Tuning a minibinder against a DUF600 family protein

The surface this binder covers, on a DUF600 family protein from Gammaproteobacteria, spans an exposed strand, an acidic loop and helical patches bearing arginines and aromatic side chains. The 79-residue minibinder lays its fourth strand alongside the target's strand, with its sheet and first helix reaching the neighbouring patches. All structures and outcomes here are computed predictions, untested by experiment.

Target sequence: MNVDDIYNSVAQNMLVNIGRQEWSKAVIEVEYYGDDALKMKGGFHQKNTDFTSFKFRNFDRKIVNDFQQLHEITTENDSNKWNRAVFYLKPTGEFNIDFSWDQELADEIEWLNDE

Starting binder sequence: MSEREAYRRALRVLLRLILENGLLEPGVPVEVEEDGILYVFDVKEDGSINIYVDTEGDLYKFRINDDREWVRRALEALQ

Computed backbone of the complex, before any changes:
Amino acid sequence: MNVDDIYNSVAQNMLVNIGRQEWSKAVIEVEYYGDDALKMKGGFHQKNTDFTSFKFRNFDRKIVNDFQQLHEITTENDSNKWNRAVFYLKPTGEFNIDFSWDQELADEIEWLNDE
Amino acid sequence: MSEREAYRRALRVLLRLILENGLLEPGVPVEVEEDGILYVFDVKEDGSINIYVDTEGDLYKFRINDDREWVRRALEALQ
Repeated sequence: MNVDDIYNSVAQNMLVNIGRQEWSKAVIEVEYYGDDALKMKGGFHQKNTDFTSFKFRNFDRKIVNDFQQLHEITTENDSNKWNRAVFYLKPTGEFNIDFSWDQELADEIEWLNDE
Repeated sequence: MSEREAYRRALRVLLRLILENGLLEPGVPVEVEEDGILYVFDVKEDGSINIYVDTEGDLYKFRINDDREWVRRALEALQ
């Protein structure tokens, strides 16, 4: 599976969960705590600017595997270290993803390794 | 809710499940809803456990790499 297939899978999951609503922008934010932990949140802006959070229990749970695979592929060669990703989607089908490194996040995950 | 709190809650639910029902079967996800939070436990063939914690705005995913080590950690967490 390549990154384009992953992006399309994420976008399709988001589109299904937005449904027939009129919307202008959608987002999923991921915090990657290493191979053993991940957090996500997100939602979409209606055209009147109200924000509606996704209910992730309604998503196909493969969404978690999609971002885990994305991390594995994009960090394989040390060239793009990240622990934060923001996936943006527009009604046109246009998407964009931003990767970043958040050192406070990296410092917080030490508790997962020890208790 | 924080990720640390989500993890601790998930471990308590998992321990209760195991004490009441025995060890989980690989390939058979178990869902528990408690206080509006959905917990899903999915044991893998290698003994690791995927845990999903689905709150009203956040989805957390954790992985415990060894189910034998998990029991020890859960008992320690109850203290």

Each step makes one or more substitutions in the incumbent, the best binder so far, and is judged against it.

Step 1. The substitution p.Arg4Asn shortens a first-helix residue that rests against target Trp111. As a result, predicted affinity holds. Asn4 keeps that contact, which suggests it does not require arginine, while binder Arg73 leaves target Glu115. The starting design remains the incumbent.

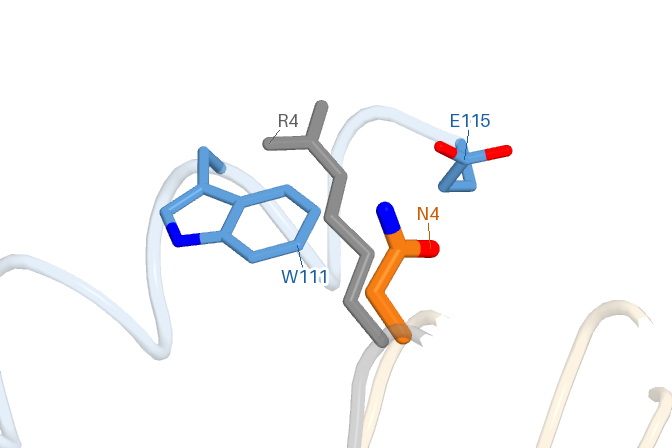
The p.Arg4Asn site, with the old side chain in gray, the new one in orange, and target Trp111 and Glu115 in blue. These views use one predicted model apiece and draw its polar contacts as dashes; the text follows the consensus of the predictions, so the two can differ.

Step 2. In the first strand, p.Glu33Lys reverses the charge of a residue salt-bridged to target Arg57. The change appears detrimental to predicted binding. Lys33 puts a positive charge near that arginine, and binder Gly36 loses its backbone hydrogen bond to it. Exchanging attraction for repulsion is the likely cost, and Glu33 stays.

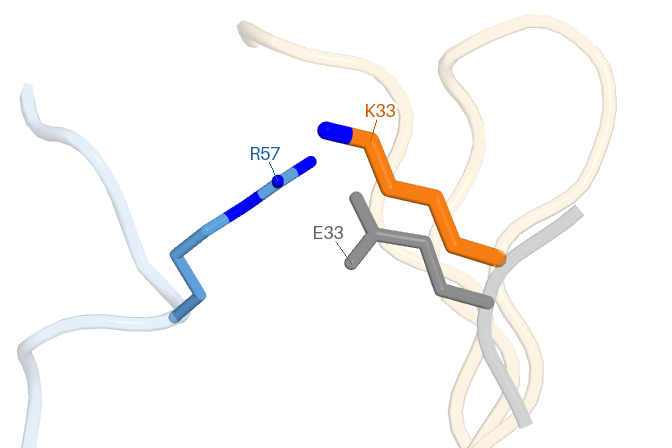
The p.Glu33Lys site with target Arg57.

Step 3. In the fourth strand, p.Arg63His alters a residue that lies against target Asp36 and pairs with its backbone. On a quick pass, it seems binding-neutral in the model. Histidine preserves both contacts, plausibly because backbone pairing asks little of this side chain, although binder Arg73 parts from target Glu115. The incumbent stands.

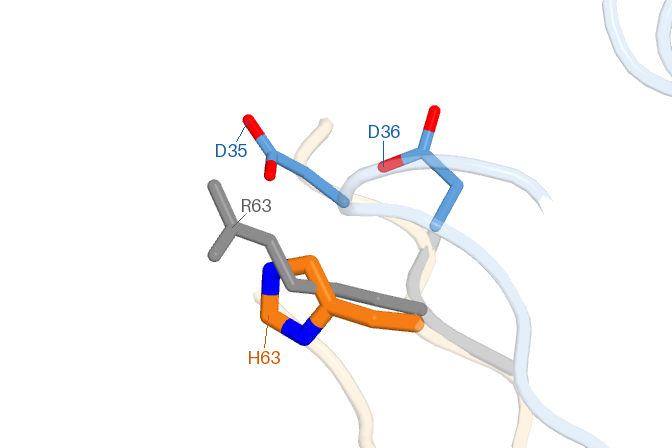
The p.Arg63His site with target Asp35 and Asp36.

Step 4. The substitutions p.Leu59Asp and p.Phe62Leu both fall in the fourth strand. Leu59 pairs with the backbone of target Met40 and nestles against Met40 and Phe56, while binder Phe62 touches target Ala37. The prediction marks the pair as strongly affinity-reducing. The binder can no longer be placed reliably, so there are no new contacts to read. Burying a charge among nonpolar side chains is a plausible cause, but the lost aromatic ring may also matter. Both are discarded.

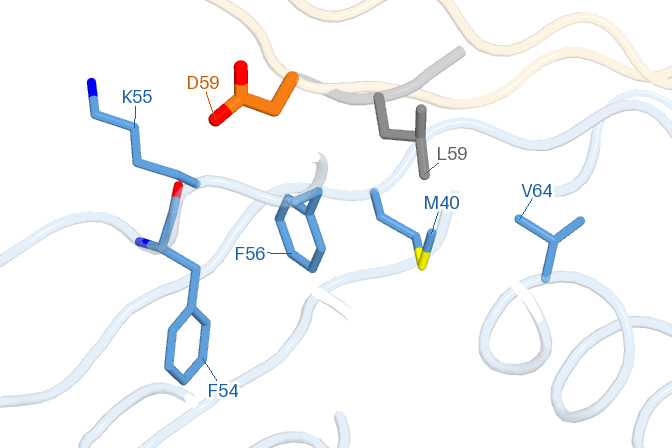
The p.Leu59Asp site with target Met40, Phe56 and Val64.

Step 5. In the first helix, p.Glu3Val replaces a residue that hydrogen-bonds to target Tyr33, leans on Tyr33 and Trp111, and sits near target Glu108. As a result, predicted affinity increases. Val3 meets both rings and target Lys39. Relief of charge repulsion and a better nonpolar fit probably outweigh the lost hydrogen bond. The gain comes despite three losses elsewhere: binder Glu31's salt bridge to target Arg61, binder Gly36's bond to target Arg57 and binder Tyr52's contact with target Val64. This variant becomes the incumbent.

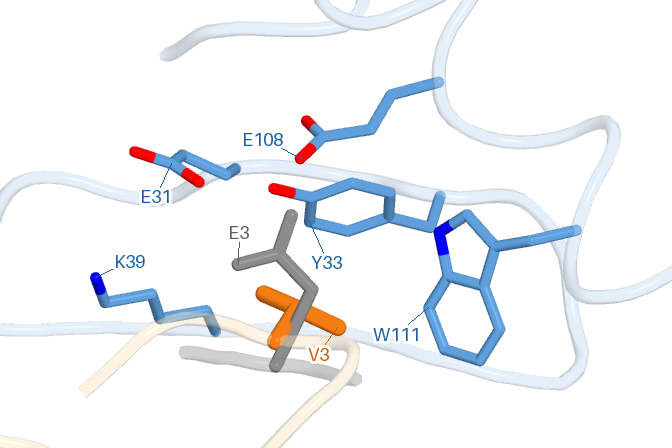
The p.Glu3Val site with target Tyr33, Lys39, Glu108 and Trp111.

Step 6. One helical turn along, p.Tyr7Arg removes a ring that sits against target Trp111 and Leu112. It appears inconsequential for modelled binding. Arg7 only grazes target Leu112 and Glu115, and the contacts do not explain why the lost packing is tolerated. Tyr7 stays.

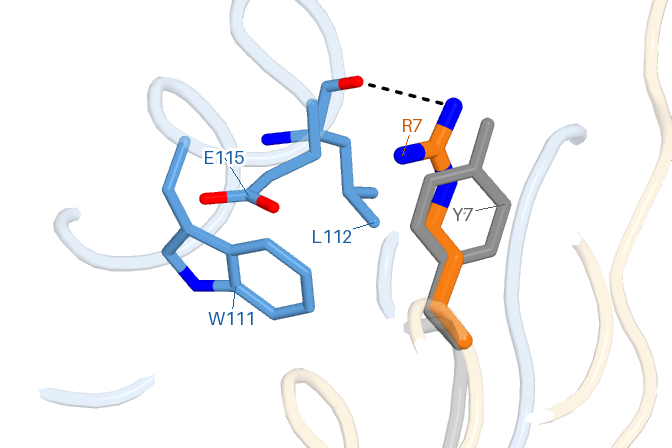
The p.Tyr7Arg site with target Trp111, Leu112 and Glu115.

Step 7. The substitution p.Leu59Pro changes the leucine that pairs with target Met40 and contacts target Phe56. At first pass, it seems to hurt predicted binding severely. No dependable bound arrangement emerges. Proline lacks an amide hydrogen and fits strands poorly, so it probably disrupts the pairing between the proteins. Leu59 is retained.

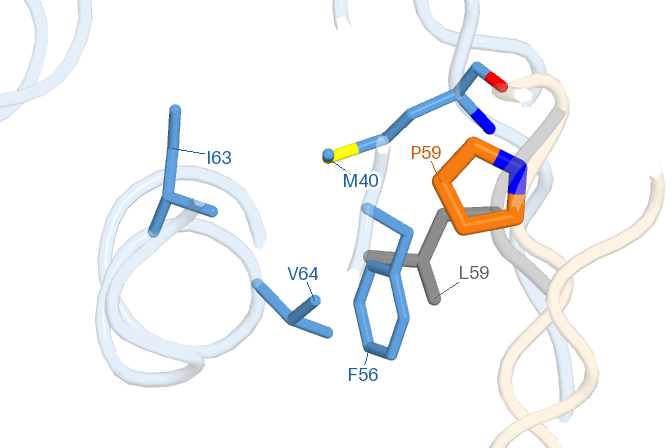
The p.Leu59Pro site with target Met40, Phe56, Ile63 and Val64.

Step 8. Here p.Val3Ile enlarges the residue touching target Tyr33, Lys39 and Trp111, and p.Glu31Val replaces a first-strand residue that now only brushes target Arg61. The computed verdict is affinity-neutral. Ile3 keeps the two rings but not the lysine, Val31 has no lasting partner, and binder Gly36 regains its bond to target Arg57. Either branched side chain seems to suit position 3. Neither substitution is kept.

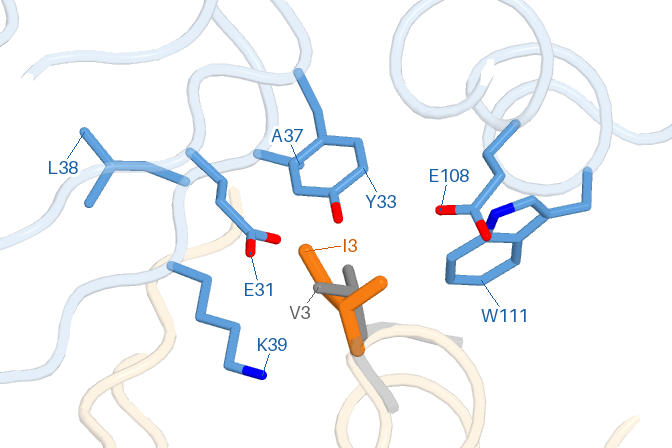
The p.Val3Ile site with target Tyr33, Lys39 and Trp111.

Step 9. In the second strand, p.Val40Asp changes a residue just within reach of target Arg61. It comes with p.Arg63His, at an arginine now salt-bridged to target Asp36. With both in place, predicted affinity holds. Asp40 bridges to target Arg61, while His63 keeps only the backbone pairing and binder Asn65 loses its hydrogen bond to target Asp36. Gain and losses may cancel, and the incumbent stands.

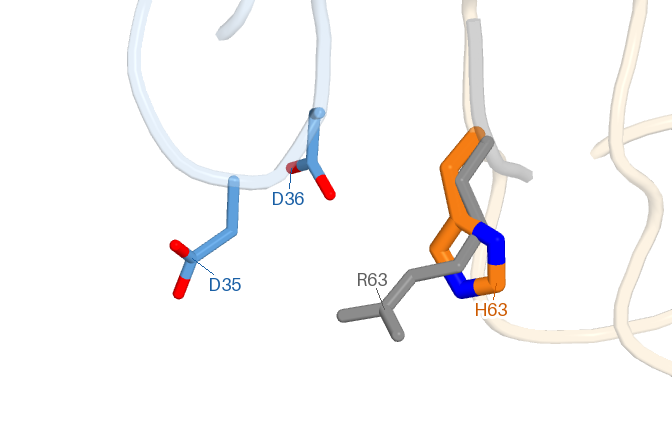
The p.Arg63His site beside target Asp35 and Asp36.

Step 10. The substitution p.Leu59Tyr puts a ring where leucine meets target Met40 and Phe56. It appears to matter little for predicted binding. Tyr59 keeps both contacts and the backbone bond, suggesting that the position needs a strand-compatible residue with ample nonpolar surface rather than leucine specifically. Leu59 stays.

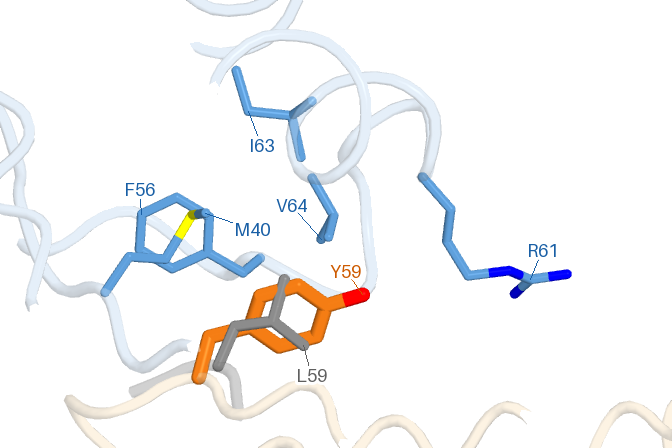
The p.Leu59Tyr site with target Met40, Phe56 and Val64.

Step 11. In the third strand, p.Asp54Glu lengthens a residue that lies on target Phe56 and Arg57 and hydrogen-bonds to the latter's backbone. On a quick look, it seems binding-neutral in the model. Glu54 still touches target Arg57 and bridges to target Arg61, but gives up the phenylalanine contact and the hydrogen bond, apparently an even trade. It is not adopted.

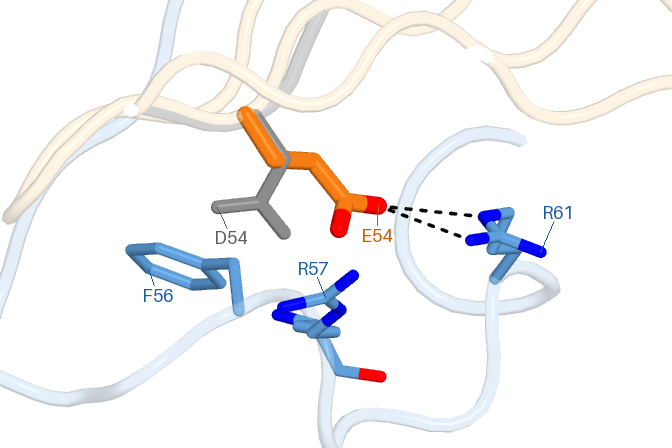
The p.Asp54Glu site with target Phe56, Arg57 and Arg61.

Step 12. The substitution p.Asn65Arg adds charge to a loop position hydrogen-bonded to target Asp36. The prediction labels it affinity-neutral. Arg65 rests on target Asp36 and forms salt bridges with it and target Asp35. The cost of desolvating and ordering a long side chain may offset these attractions. Asn65 stays.

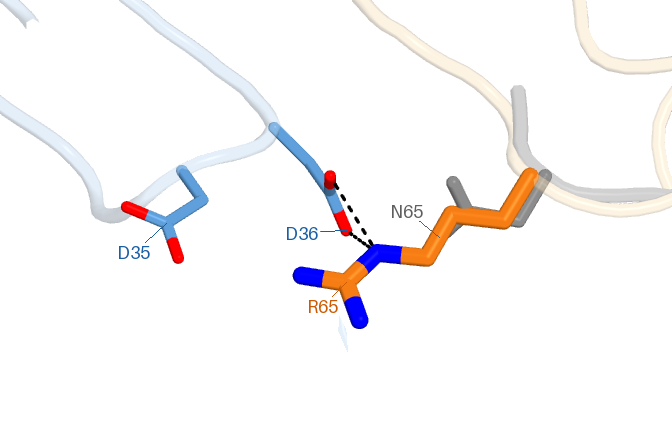
The p.Asn65Arg site with target Asp35 and Asp36.

Step 13. In the fourth strand, p.Tyr60Phe removes the hydroxyl from a ring lying against target Lys39. As a result, expected affinity is about unchanged. Phe60 keeps the contact, so the ring probably supplies it, and binder Met1 gains a backbone hydrogen bond to the same lysine. The incumbent stands.

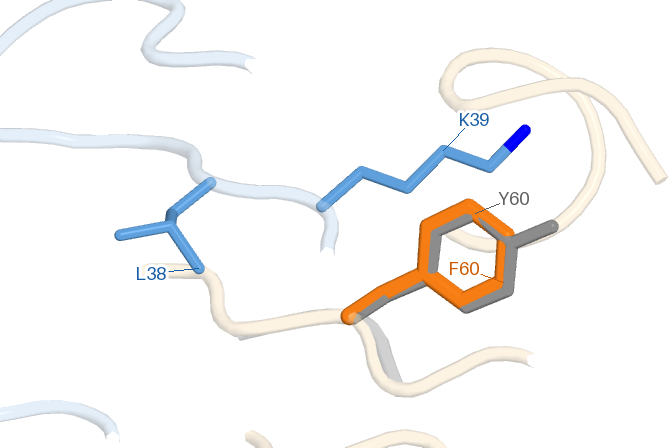
The p.Tyr60Phe site with target Leu38 and Lys39.

Step 14. Here p.Asn50Glu changes a third-strand residue with no stable target contact, and p.Gly57Asn changes a loop residue that skims target Met40 to Gly42, Ser53, Phe54 and Phe56. The pair appears inconsequential for predicted binding. Glu50 remains unengaged, while Asn57 hydrogen-bonds to target Ser53, perhaps merely replacing a bond to water. Neither is kept.

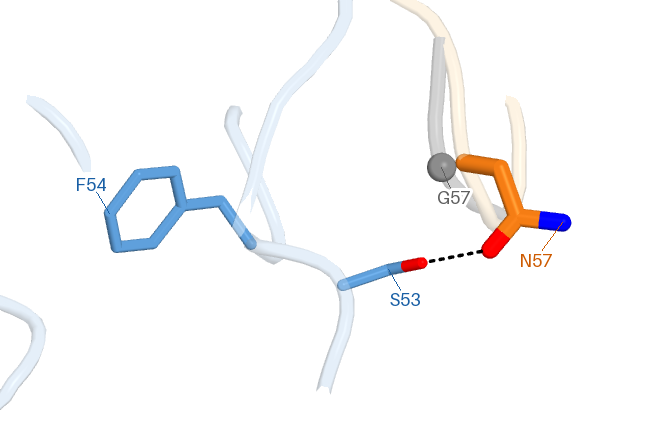
The p.Gly57Asn site with target Ser53 and Phe54.

Step 15. The substitutions p.Leu38Asp and p.Asp58Met alter strand residues that contact target Arg57 and Lys39, respectively. At a glance, they seem neutral for modelled binding. Asp38 gains a salt bridge to target Arg57 as binder Glu33 loses its own, so one acid may simply stand in for another. Met58 touches target Lys39 and Lys41, binder Asp54 bridges to target Arg61, and binder Gly57 pairs with target Gly42. Why these additions bring no gain is unclear, and the incumbent stands.

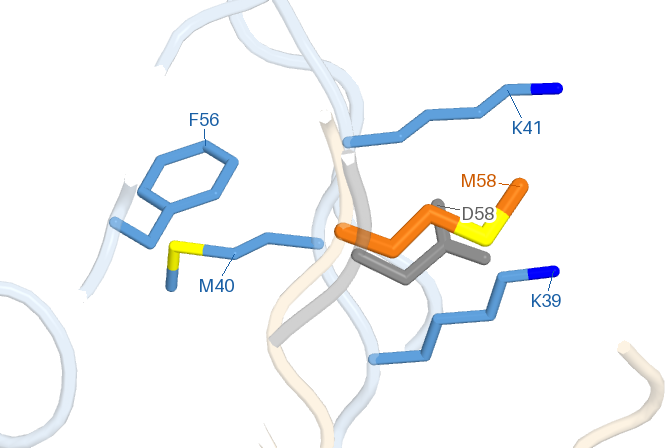
The p.Asp58Met site with target Lys39, Met40, Lys41 and Phe56.

Step 16. Here p.Asp54Ile replaces the acid on target Phe56 and Arg57, and p.Lys61Phe replaces a fourth-strand lysine that pairs with target Leu38 and touches target Val64. The computed verdict is affinity-enhancing. Ile54 keeps both neighbours without the hydrogen bond, and Phe61 adds packing against target Leu38 to the lysine's contacts. Binder Tyr52 and Arg63 also settle against target Val64 and Asp36, respectively. Covering nonpolar surface with nonpolar side chains probably helps, though neither substitution can be credited alone. Both enter the incumbent.

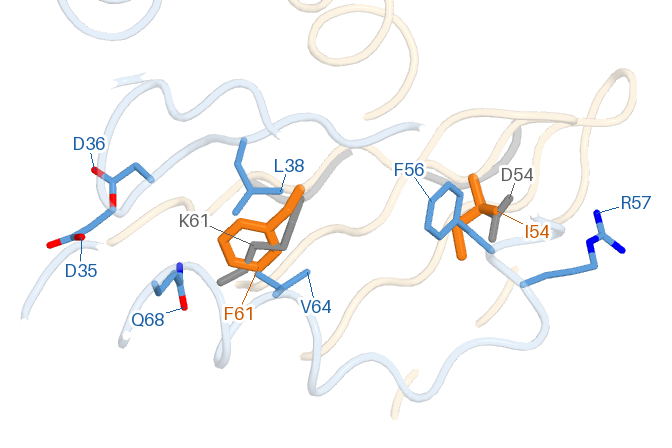
The p.Lys61Phe and p.Asp54Ile sites with target Leu38, Phe56, Arg57 and Val64.

Step 17. The substitution p.Asp58Ala trims the residue against target Lys39, while p.Asp67Tyr changes a second-helix residue with no persistent target contact. As a result, predicted affinity increases. Ala58 only brushes target Lys39 to Lys41 and Phe56, Tyr67 finds no steady partner, and binder Tyr7 gains contact with target Glu115. These contacts do not readily explain the improvement or show which substitution matters. Both are carried forward.

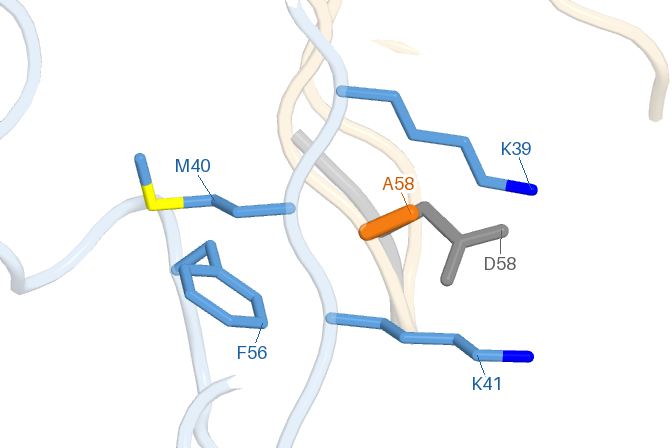
The p.Asp58Ala site with target Lys39, Met40, Lys41 and Phe56.

Step 18. Here p.Arg4Lys changes the residue resting on target Trp111, and p.Gly57Asn changes the glycine skimming target Met40 to Gly42 and Phe56. They appear to make little difference to predicted binding. Lys4 keeps the tryptophan contact, Asn57 makes only glancing ones, and binder Tyr7 leaves target Glu115. Both positions seem permissive, and the incumbent stands.

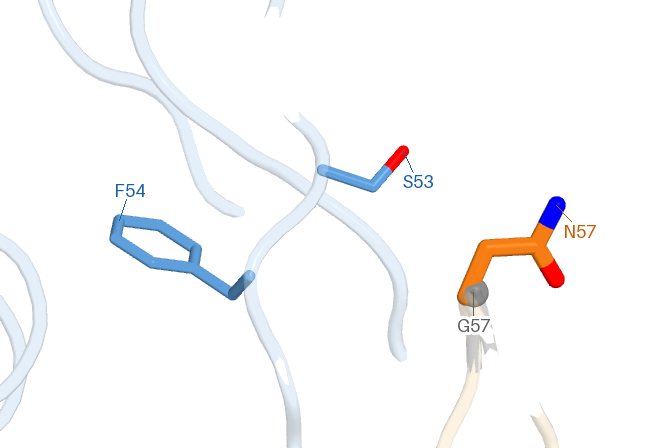
The p.Gly57Asn site beside target Ser53 and Phe54.

Step 19. The substitution p.Met1Asp alters the terminal residue grazing target Lys39, and p.Tyr7Phe alters the ring against target Trp111, Leu112 and Glu115. On a quick pass, they seem binding-neutral in the model. Both positions keep their contacts, so the hydroxyl looks dispensable, and binder Arg8 gains a salt bridge to target Glu115. Neither is adopted.

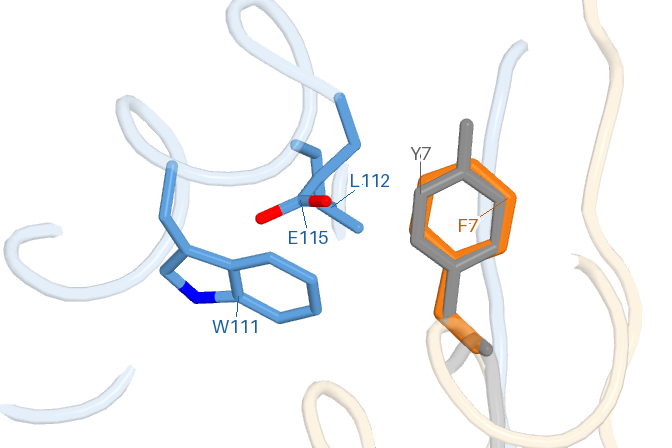
The p.Tyr7Phe site with target Trp111, Leu112 and Glu115.

The best design in the series is that of step 17, carrying p.Glu3Val, p.Asp54Ile, p.Asp58Ala, p.Lys61Phe and p.Asp67Tyr. Its predicted binding is far better than the starting design's, and its interface is modelled with confidence.

Final binder sequence: MSVREAYRRALRVLLRLILENGLLEPGVPVEVEEDGILYVFDVKEDGSINIYVITEGALYFFRINDYREWVRRALEALQ

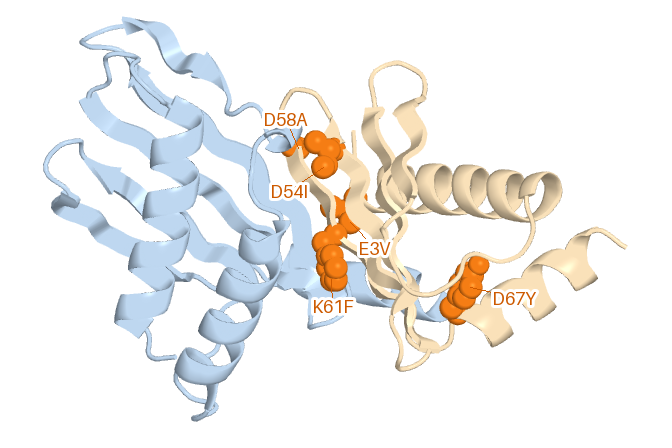
The whole final complex, with the target in pale blue, the binder in pale orange and the side chains that differ from the start as orange spheres.

Against this target, the predictions favor an intact fourth strand, with binder positions 59, 61 and 63 pairing with the backbones of target Met40, Leu38 and Asp36. Position 59 takes leucine or tyrosine against target Met40 and Phe56. Around that strand they favor nonpolar side chains: valine or isoleucine at position 3 against target Tyr33 and Trp111, and binder Ile54 with Phe61 over target Phe56, Leu38 and Val64. Binder Ala58 and Tyr67 are favored as a pair, for unclear reasons.

The predictions also favor keeping an acid near target Arg57, as binder Glu33 provides, whereas variants with new salt bridges elsewhere generally do no better. The changes to avoid are a positive charge at binder position 33, glutamate at position 3, proline at position 59, and aspartate at 59 together with leucine at 62.